# Refining a minibinder against a DUF3243 protein

We start with a helical minibinder of 74 residues, which lays its second helix along the helical surface of a DUF3243 domain-containing protein from Bacillota. Structures and outcomes here are computed, not measured, with each change judged by how a model rates the interface.

The target: MLQFGQITTQIANWDNWKKFLGQAVEYANELGVPKERISALAQQAGDILASSVPTANPEQQTLKELWQVANEQEKQTLATLMTKLVSGR

The starting binder: SNAAFIKELKEKGYSVEAIQVIAVIEIKALAERLKEGDEEAKEEIEEIVEEFIEEFPDEPEKGEKLLKFVRKLQ

The two are predicted to dock like this:
Amino acid sequence: MLQFGQITTQIANWDNWKKFLGQAVEYANELGVPKERISALAQQAGDILASSVPTANPEQQTLKELWQVANEQEKQTLATLMTKLVSGR
Amino acid sequence: SNAAFIKELKEKGYSVEAIQVIAVIEIKALAERLKEGDEEAKEEIEEIVEEFIEEFPDEPEKGEKLLKFVRKLQ
């Protein structure tokens, strides 16, 4: 049985989700991940969240639905936009 | 356990870099809970670091970076 209980608890909040996904891109850059691989890493992080974290409100449900229809480049764009959104706050 | 996601994600084929980043995200959230008095969060952070190192023994540099990250939070 696969369990994501603690990660889902920590990420399931809309404010935490935006903050932490944006930080994933930041940490990938800090770790020296080449720019072409950052898109794949952000997609993997988003896929993990979309498959493992239940949505708690309509805002998270909308983001999950956007992620599920997005192609790879659109997923990278979504991750970038969310990073900017958290930074502007 | 709180660290089980590392083995689970590895079995699903996610990259070590993706798993490391997810671990960092989880550790930051746990560090916030520790600051708020949730003492269990300290043990949960340690379990994540230990499981990451155990699951990726061929990537000691990445385990070391994760440990350094934890030290900066404290």
């Amino acid at each position: 049985m696969l369990q994501f209980g603690q990660i889902t608890t920590q990420i399931a909040n809309w404010d935490n989700w935006k903050k932490f996904l944006g930080q994933a891109v930041e940490y990938a850059n800090e770790l020296g991940v080449p720019k072409e691989r950052i898109s794949a890493l952000a997609q993997q992080a988003g896929d993990i969240l979309a498959s493992s974290v239940p949505t708690a409100n309509p805002e998270q449900q909308t983001l999950k639905e956007l992620w599920q229809v997005a192609n790879e480049q659109e997923k990278q764009t979504l991750a970038t936009l969310m990073t900017k959104l958290v930074s502007g706050r | 356990s709180n660290a089980a996601f590392i083995k689970e994600l590895k079995e699903k084929g996610y990259s070590v870099e993706a798993i490391q980043v997810i671990a960092v995200i989880e550790i930051k959230a746990l560090a916030e809970r520790l600051k708020e008095g949730d003492e269990e969060a300290k043990e949960e952070i340690e379990e994540i670091v230990e499981e990451f190192i155990e699951e990726f023994p061929d990537e000691p540099e990445k385990g070391e970076k994760l440990l350094k990250f934890v030290r900066k939070l404290q």

On helix 2, binder V21, I22, V24 and I25 meet a largely hydrophobic surface that includes target F20, A24, Y27, L41 and I48. Binder E17 forms a salt bridge with target R37. On the flanks, binder L9 and Y14 cover target I48, while helix 4 brings K65 to target L31 and F69 to target Y27.

## Round 1: Y14V, Q20W, I25M

Together, Y14V, Q20W and I25M are predicted to weaken binding. Originally, loop residue Y14 touches target I48, Q20 meets target L31, and I25 rests against target F20 and A24. The variant cannot be placed reliably, so its contacts offer no explanation. We keep the starting design.

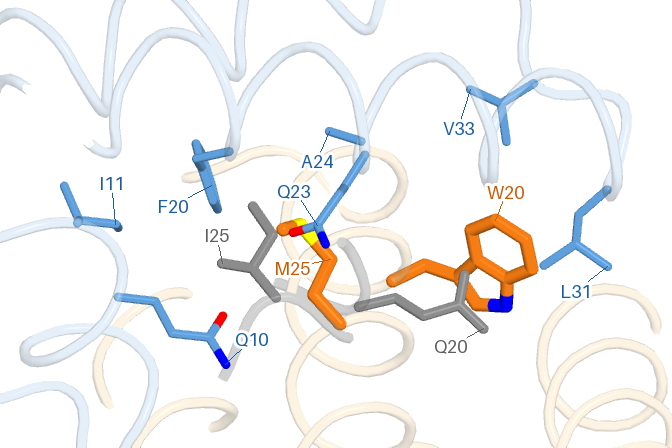
I25M and Q20W near target F20, A24 and L31, with old side chains gray, new ones orange and target residues blue. Here and below, any dashes link polar atoms that lie close in one sampled model; the text goes by what most predictions agree on, which may be fewer bonds.

## Round 2: L9M, K12M, K65V

With L9M, K12M and K65V, predicted affinity falls. In helix 1, L9 contacts target F4 and I48, while K12 has no steady partner. Valine at 65 may be too short to reach target L31 as lysine does, but the variant's placement is too uncertain to tell.

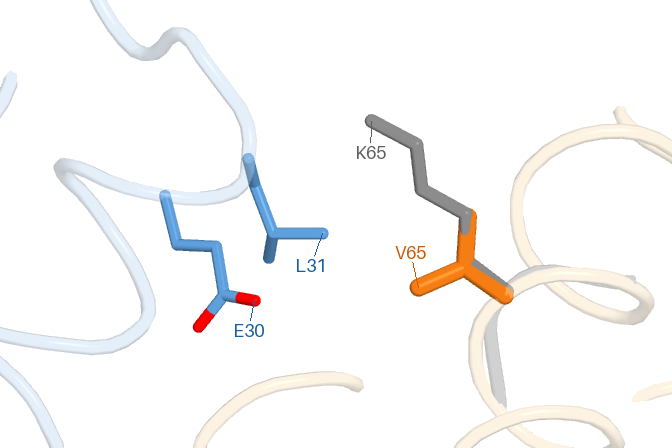
K65V near target E30 and L31, with the variant overlaid on the earlier design's pose.

## Round 3: Q20V, E36F

The pair Q20V and E36F is expected to enhance affinity. Position 20 trades glutamine's contact with target L31 for a nonpolar one with target Y27. Further along helix 2, position 36 has no steady partner before or after. Elsewhere, binder K65 gains a hydrogen bond to the backbone of target E30. Either replacement could be responsible, and both enter the current lead.

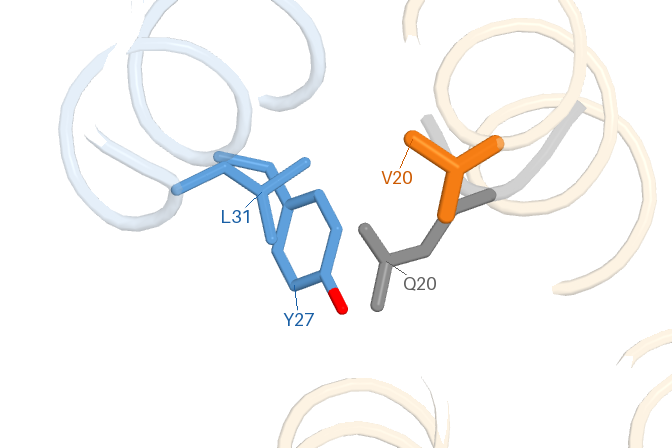
Q20V beside target Y27 and L31.

## Round 4: F5Y, L9K, L30R

F5Y, L9K and L30R make the design less likely to bind, by the model. In the current lead, loop residue F5 grazes target L2, L9 meets target I48, and L30 meets target Q6. A charge beside that isoleucine could be costly, though we have no dependable pose to check.

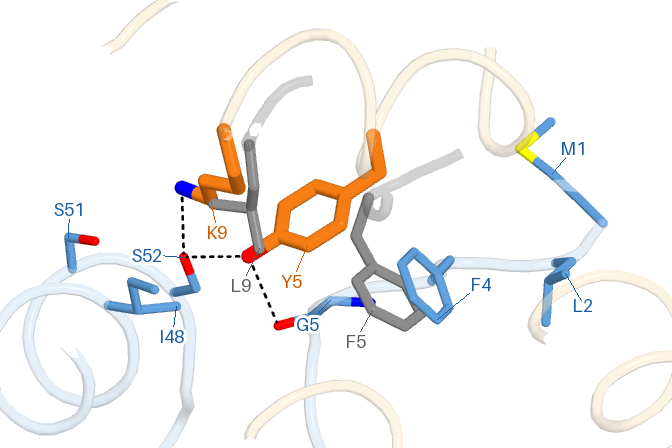
L9K and F5Y with target L2, F4 and I48.

## Round 5: N2S, R33K, K65Q

Next come N2S, R33K and K65Q, which are expected to reduce affinity. Position 2 loses its faint contacts, and position 33 moves from target Q10 to Q6. Glutamine at 65 still touches target L31, but this position's hydrogen bonds to target Y27 and E30 disappear, a plausible source of the loss.

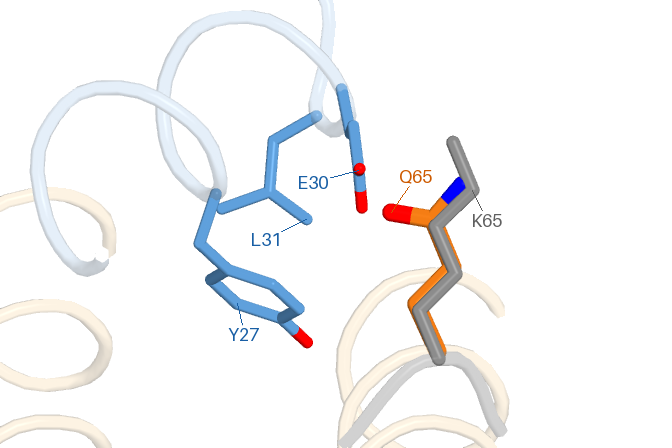
K65Q beside target Y27, E30 and L31.

## Round 6: E26L, A29H

E26L and A29H, both in helix 2, are predicted to weaken binding. Leucine exchanges glutamate's contact with target Q6 for target F4 and I7, which looks chemically reasonable. Histidine keeps target I7 and Q10, but neighboring binder L30 and E32 lose contacts, so its bulk may disturb the fit.

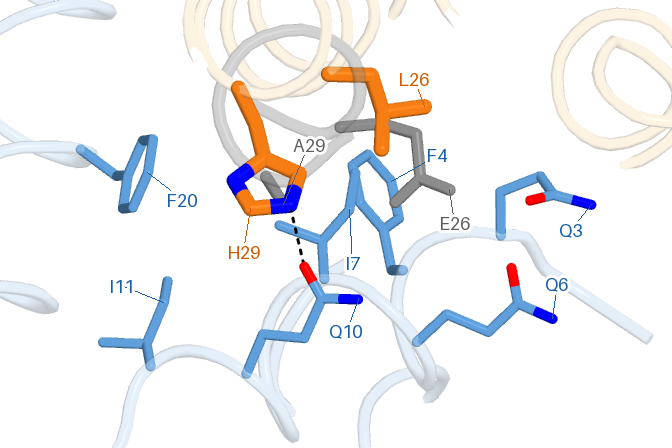
A29H and E26L among target F4, Q6, I7 and Q10.

## Round 7: I22K, E32Q, K62F

With I22K, E32Q and K62F, predicted affinity falls sharply. In the current lead, I22 nestles among target A45, I48 and L49, E32 meets target Q10 and F20, and K62 meets target L31. No trustworthy pose emerges. Burying a lysine in the hydrophobic patch is the likeliest problem, although the replacements cannot be separated.

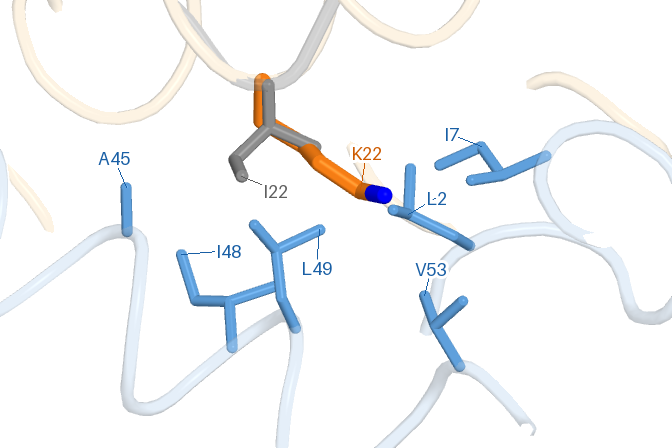
I22K near target A45, I48 and L49, with the variant overlaid on the earlier design's pose.

## Round 8: A18V, E26I, K28Y

A design carrying A18V, E26I and K28Y is less likely to bind, by the model. Position 18 stays against target Q44, and position 26 shifts from target Q6 to F4. Tyrosine at 28 loses lysine's hydrogen bond to target Q23. Binder S15 also loses its hydrogen bonding to target Q44, perhaps because the nearby valine crowds it.

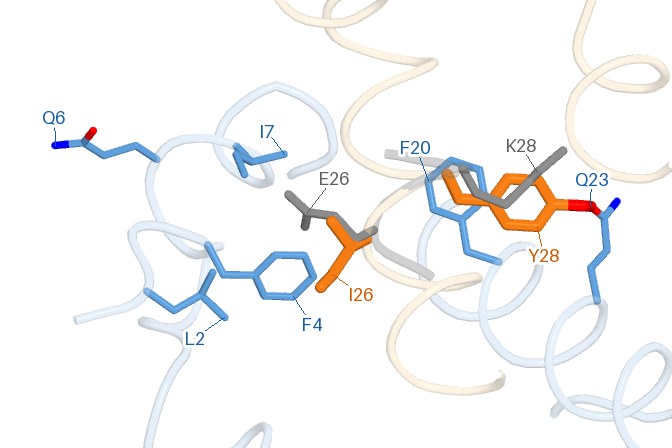
K28Y and E26I with target F4, Q6, F20 and Q23.

## Round 9: V20Q, K28T, R33K

V20Q, K28T and R33K are predicted to strengthen binding greatly. The restored glutamine at 20 now hydrogen bonds to target Y27 as well as lying against it. The compact threonine keeps contact with target F20 and Q23, and position 33 moves from target Q10 to I11. Binder V24 gains target A24, and binder I25 gains target W17 and L49, suggesting a better seated helix.

Notice that glutamine leaves in an earlier winning set, and R33K appears in a losing one, so we cannot assign individual credit. All three join F36 in the current lead.

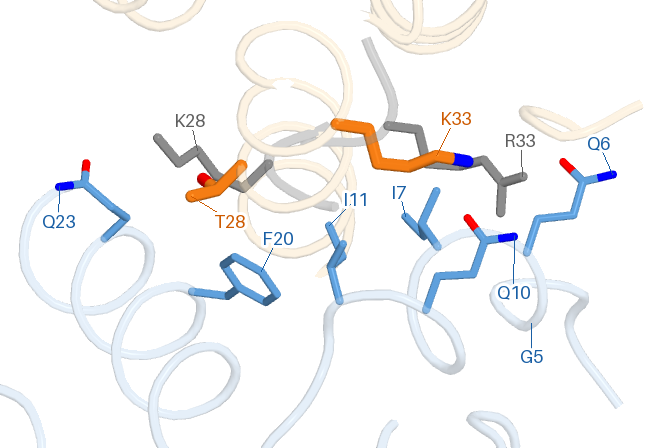
R33K and K28T with target Q10, I11, F20 and Q23.

## Round 10: E8Y, K65M, F69D

E8Y, K65M and F69D are expected to reduce affinity substantially. Position 8 keeps its contact with target L2, but both helix 4 positions let go of target Y27. Aspartate at 69 also puts a negative charge near target E30. Lost aromatic contact and added repulsion probably both contribute.

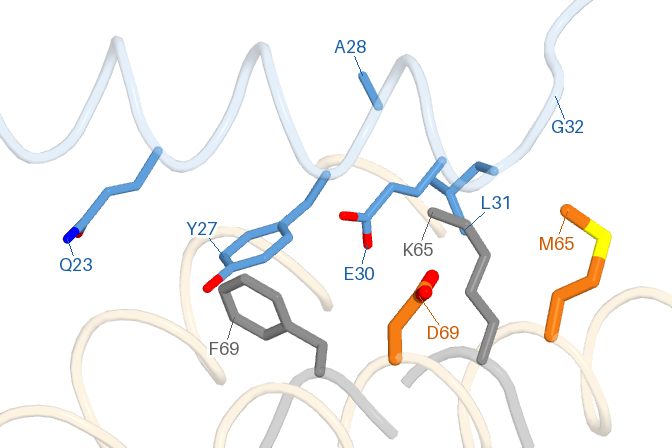
K65M and F69D near target Y27, E30 and L31.

## Round 11: F5W, V24M, I25M

After F5W, V24M and I25M, predicted affinity drops steeply. Tryptophan retains target F4. Position 24 gives up target A24 for L31, and position 25 leaves target W17, L21 and L49 for I7, F20 and Y27. Binder Q20 loses its hydrogen bond to target Y27. The longer methionines seem to unseat the helix, despite being hydrophobic.

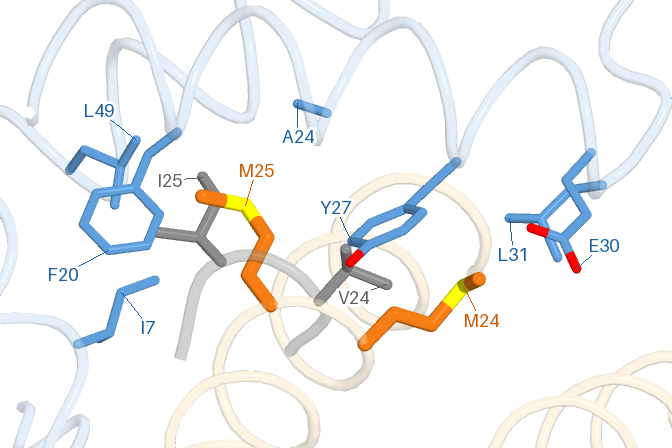
I25M and V24M among target F20, A24, Y27, L31 and L49.

## Round 12: E26I, T28Y, K65E

The combination E26I, T28Y and K65E is much less likely to bind, by the model. Position 26 keeps target F4 but loses I7. Tyrosine at 28 extends to target K19, while binder I25 loses target L49. Glutamate at 65 drops target Y27 and may be a poor neighbor for the acidic target E30.

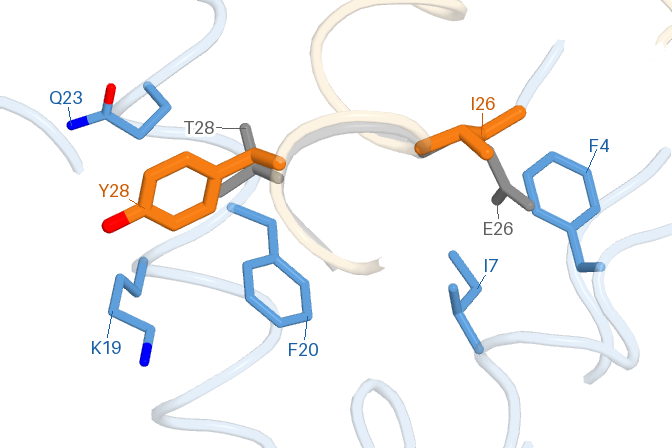
E26I and T28Y with target F4, I7, K19, F20 and Q23.

## Round 13: Y14V, E26Y, A29L

Y14V, E26Y and A29L are predicted to weaken binding markedly. In the current lead, Y14 covers target Q44 and I48, E26 touches target F4 and I7, and A29 fits against target I7 and F20. Shrinking the first and enlarging the others could spoil the fit, but the model finds no reliable arrangement to inspect.

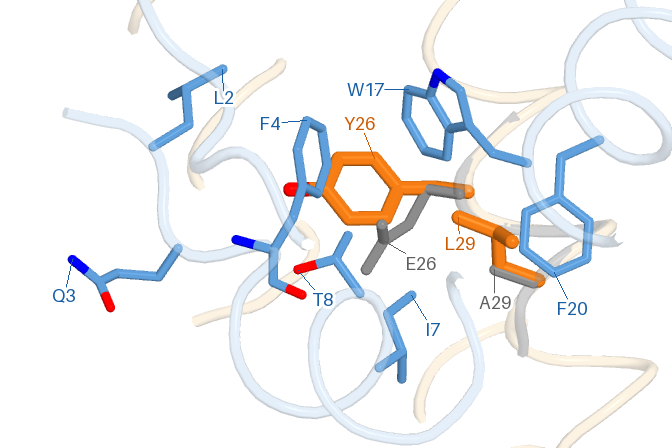
E26Y and A29L near target F4, I7 and F20, with the variant overlaid on the earlier design's pose.

## Round 14: E8D, I25L, L66F

With E8D, I25L and L66F, predicted affinity is essentially unchanged. The shorter aspartate loses target L2. Leucine at 25 keeps target L21 and picks up F20 in place of its other partners. Position 66 retains its hydrogen bond to target Y27, which uses the binder's backbone. The set appears tolerated, but we do not carry it forward.

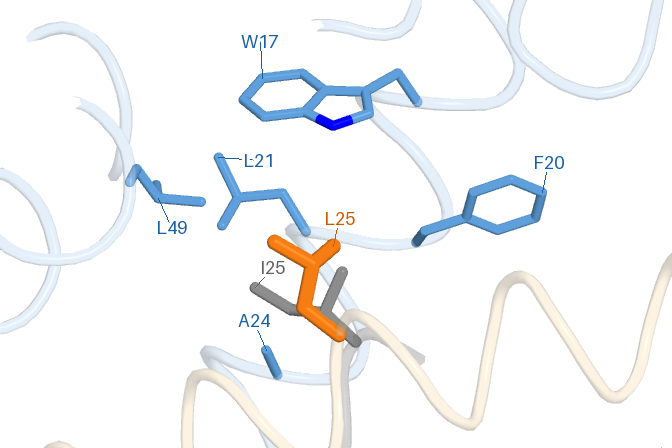
I25L among target W17, F20, L21, A24 and L49.

## Round 15: A29Y, L30I, L66N

A29Y, L30I and L66N are expected to reduce affinity greatly. Tyrosine hydrogen bonds to the backbone of target Q10, and asparagine swaps nonpolar contact with target Y27 for a hydrogen bond. Position 30 remains without a steady partner. Meanwhile, binder V24 loses target A24, and binder I25 loses target W17 and L49. The new polar contacts apparently cannot compensate for a loosened core.

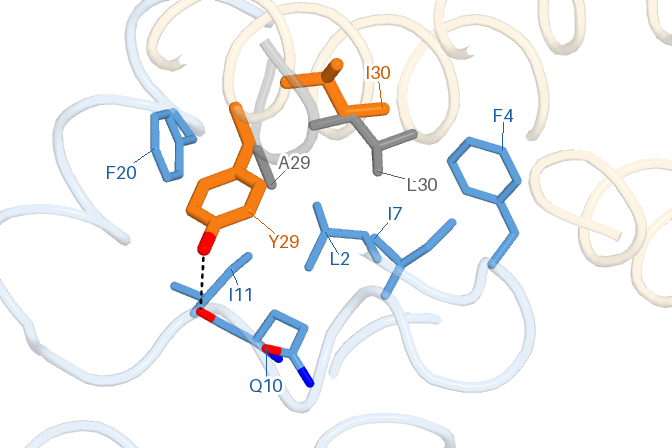
A29Y and L30I near target I7, Q10 and F20.

## Round 16: L9P, E17Q, E26Q

With L9P, E17Q and E26Q, the design is less likely to bind, by the model. Proline keeps target I48 but loses L2, and may distort helix 1. Neutral glutamine at 17 still touches target L41 but gives up the salt bridge with target R37, another plausible cost. Position 26 loses target I7.

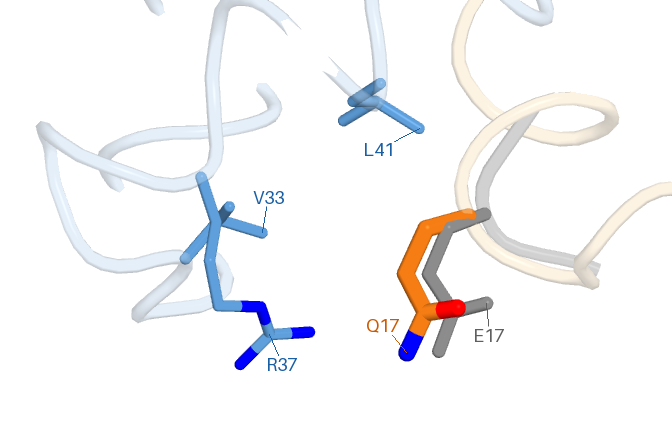
E17Q beside target V33, R37 and L41.

## Round 17: F5R, K35A, K62A

F5R, K35A and K62A are predicted to strengthen binding. Position 5 leaves target F4 without finding a steady partner, and position 62 only brushes target Y27 either way. Alanine at 35, in helix 2, removes a positive charge near target K19. Relief of that repulsion is a reasonable explanation, though it is not tested alone. All three are carried forward.

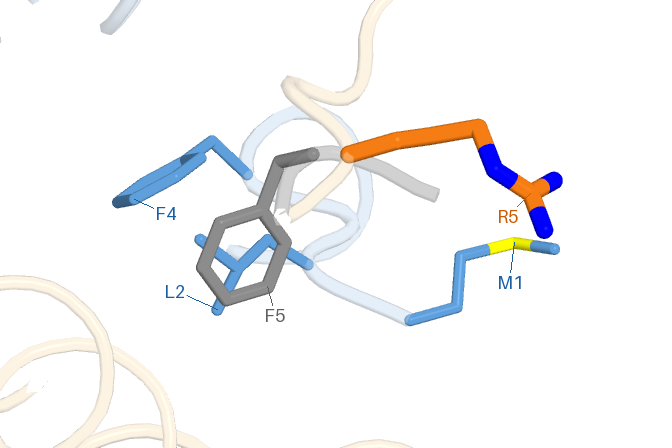
F5R near target M1, L2 and F4.

## What this target wants

The round 17 design is the best overall, with predicted affinity far above the start and a confidently modelled interface. It carries F5R, K28T, R33K, K35A, E36F and K62A.

Its sequence: SNAARIKELKEKGYSVEAIQVIAVIEITALAEKLAFGDEEAKEEIEEIVEEFIEEFPDEPEAGEKLLKFVRKLQ

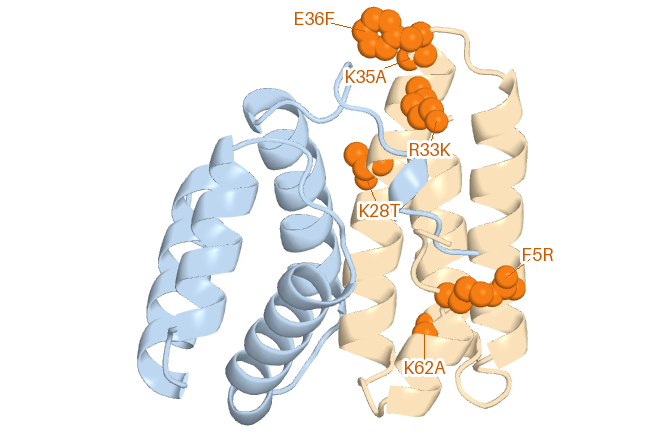
The final complex, with the target pale blue, the binder pale orange and side chains that differ from the start as orange spheres.

Because replacements always come in groups, preferences at single positions are inferences. The predictions favor branched hydrophobic side chains along binder helix 2: V21 against target A28, I22 against target A45, I48 and L49, V24 against target A24 and Y27, and I25 against target L21, A24 and L49. Small residues, binder T28 and A29, suit the space beside target F20, while binder E32, K33 and F36 gather around target I11.

Around that core, the predictions favor matched polar partners: binder S15 with target Q44, Q20 with target Y27, and the acidic E17 and E32 with target R37 and K19, respectively. They also favor keeping binder L9 and Y14 over target I48, an aromatic F69 against target Y27, and K65 reaching the backbone of target E30. Every set replacing binder E26 fares worse, although the final contacts do not explain why.

Finally, the predictions argue against a charge at binder position 22, methionines at 24 and 25, bulky side chains at 28 and 29, and like charges facing target K19 or E30. They favor a closely seated hydrophobic helix over extra contacts at its edges.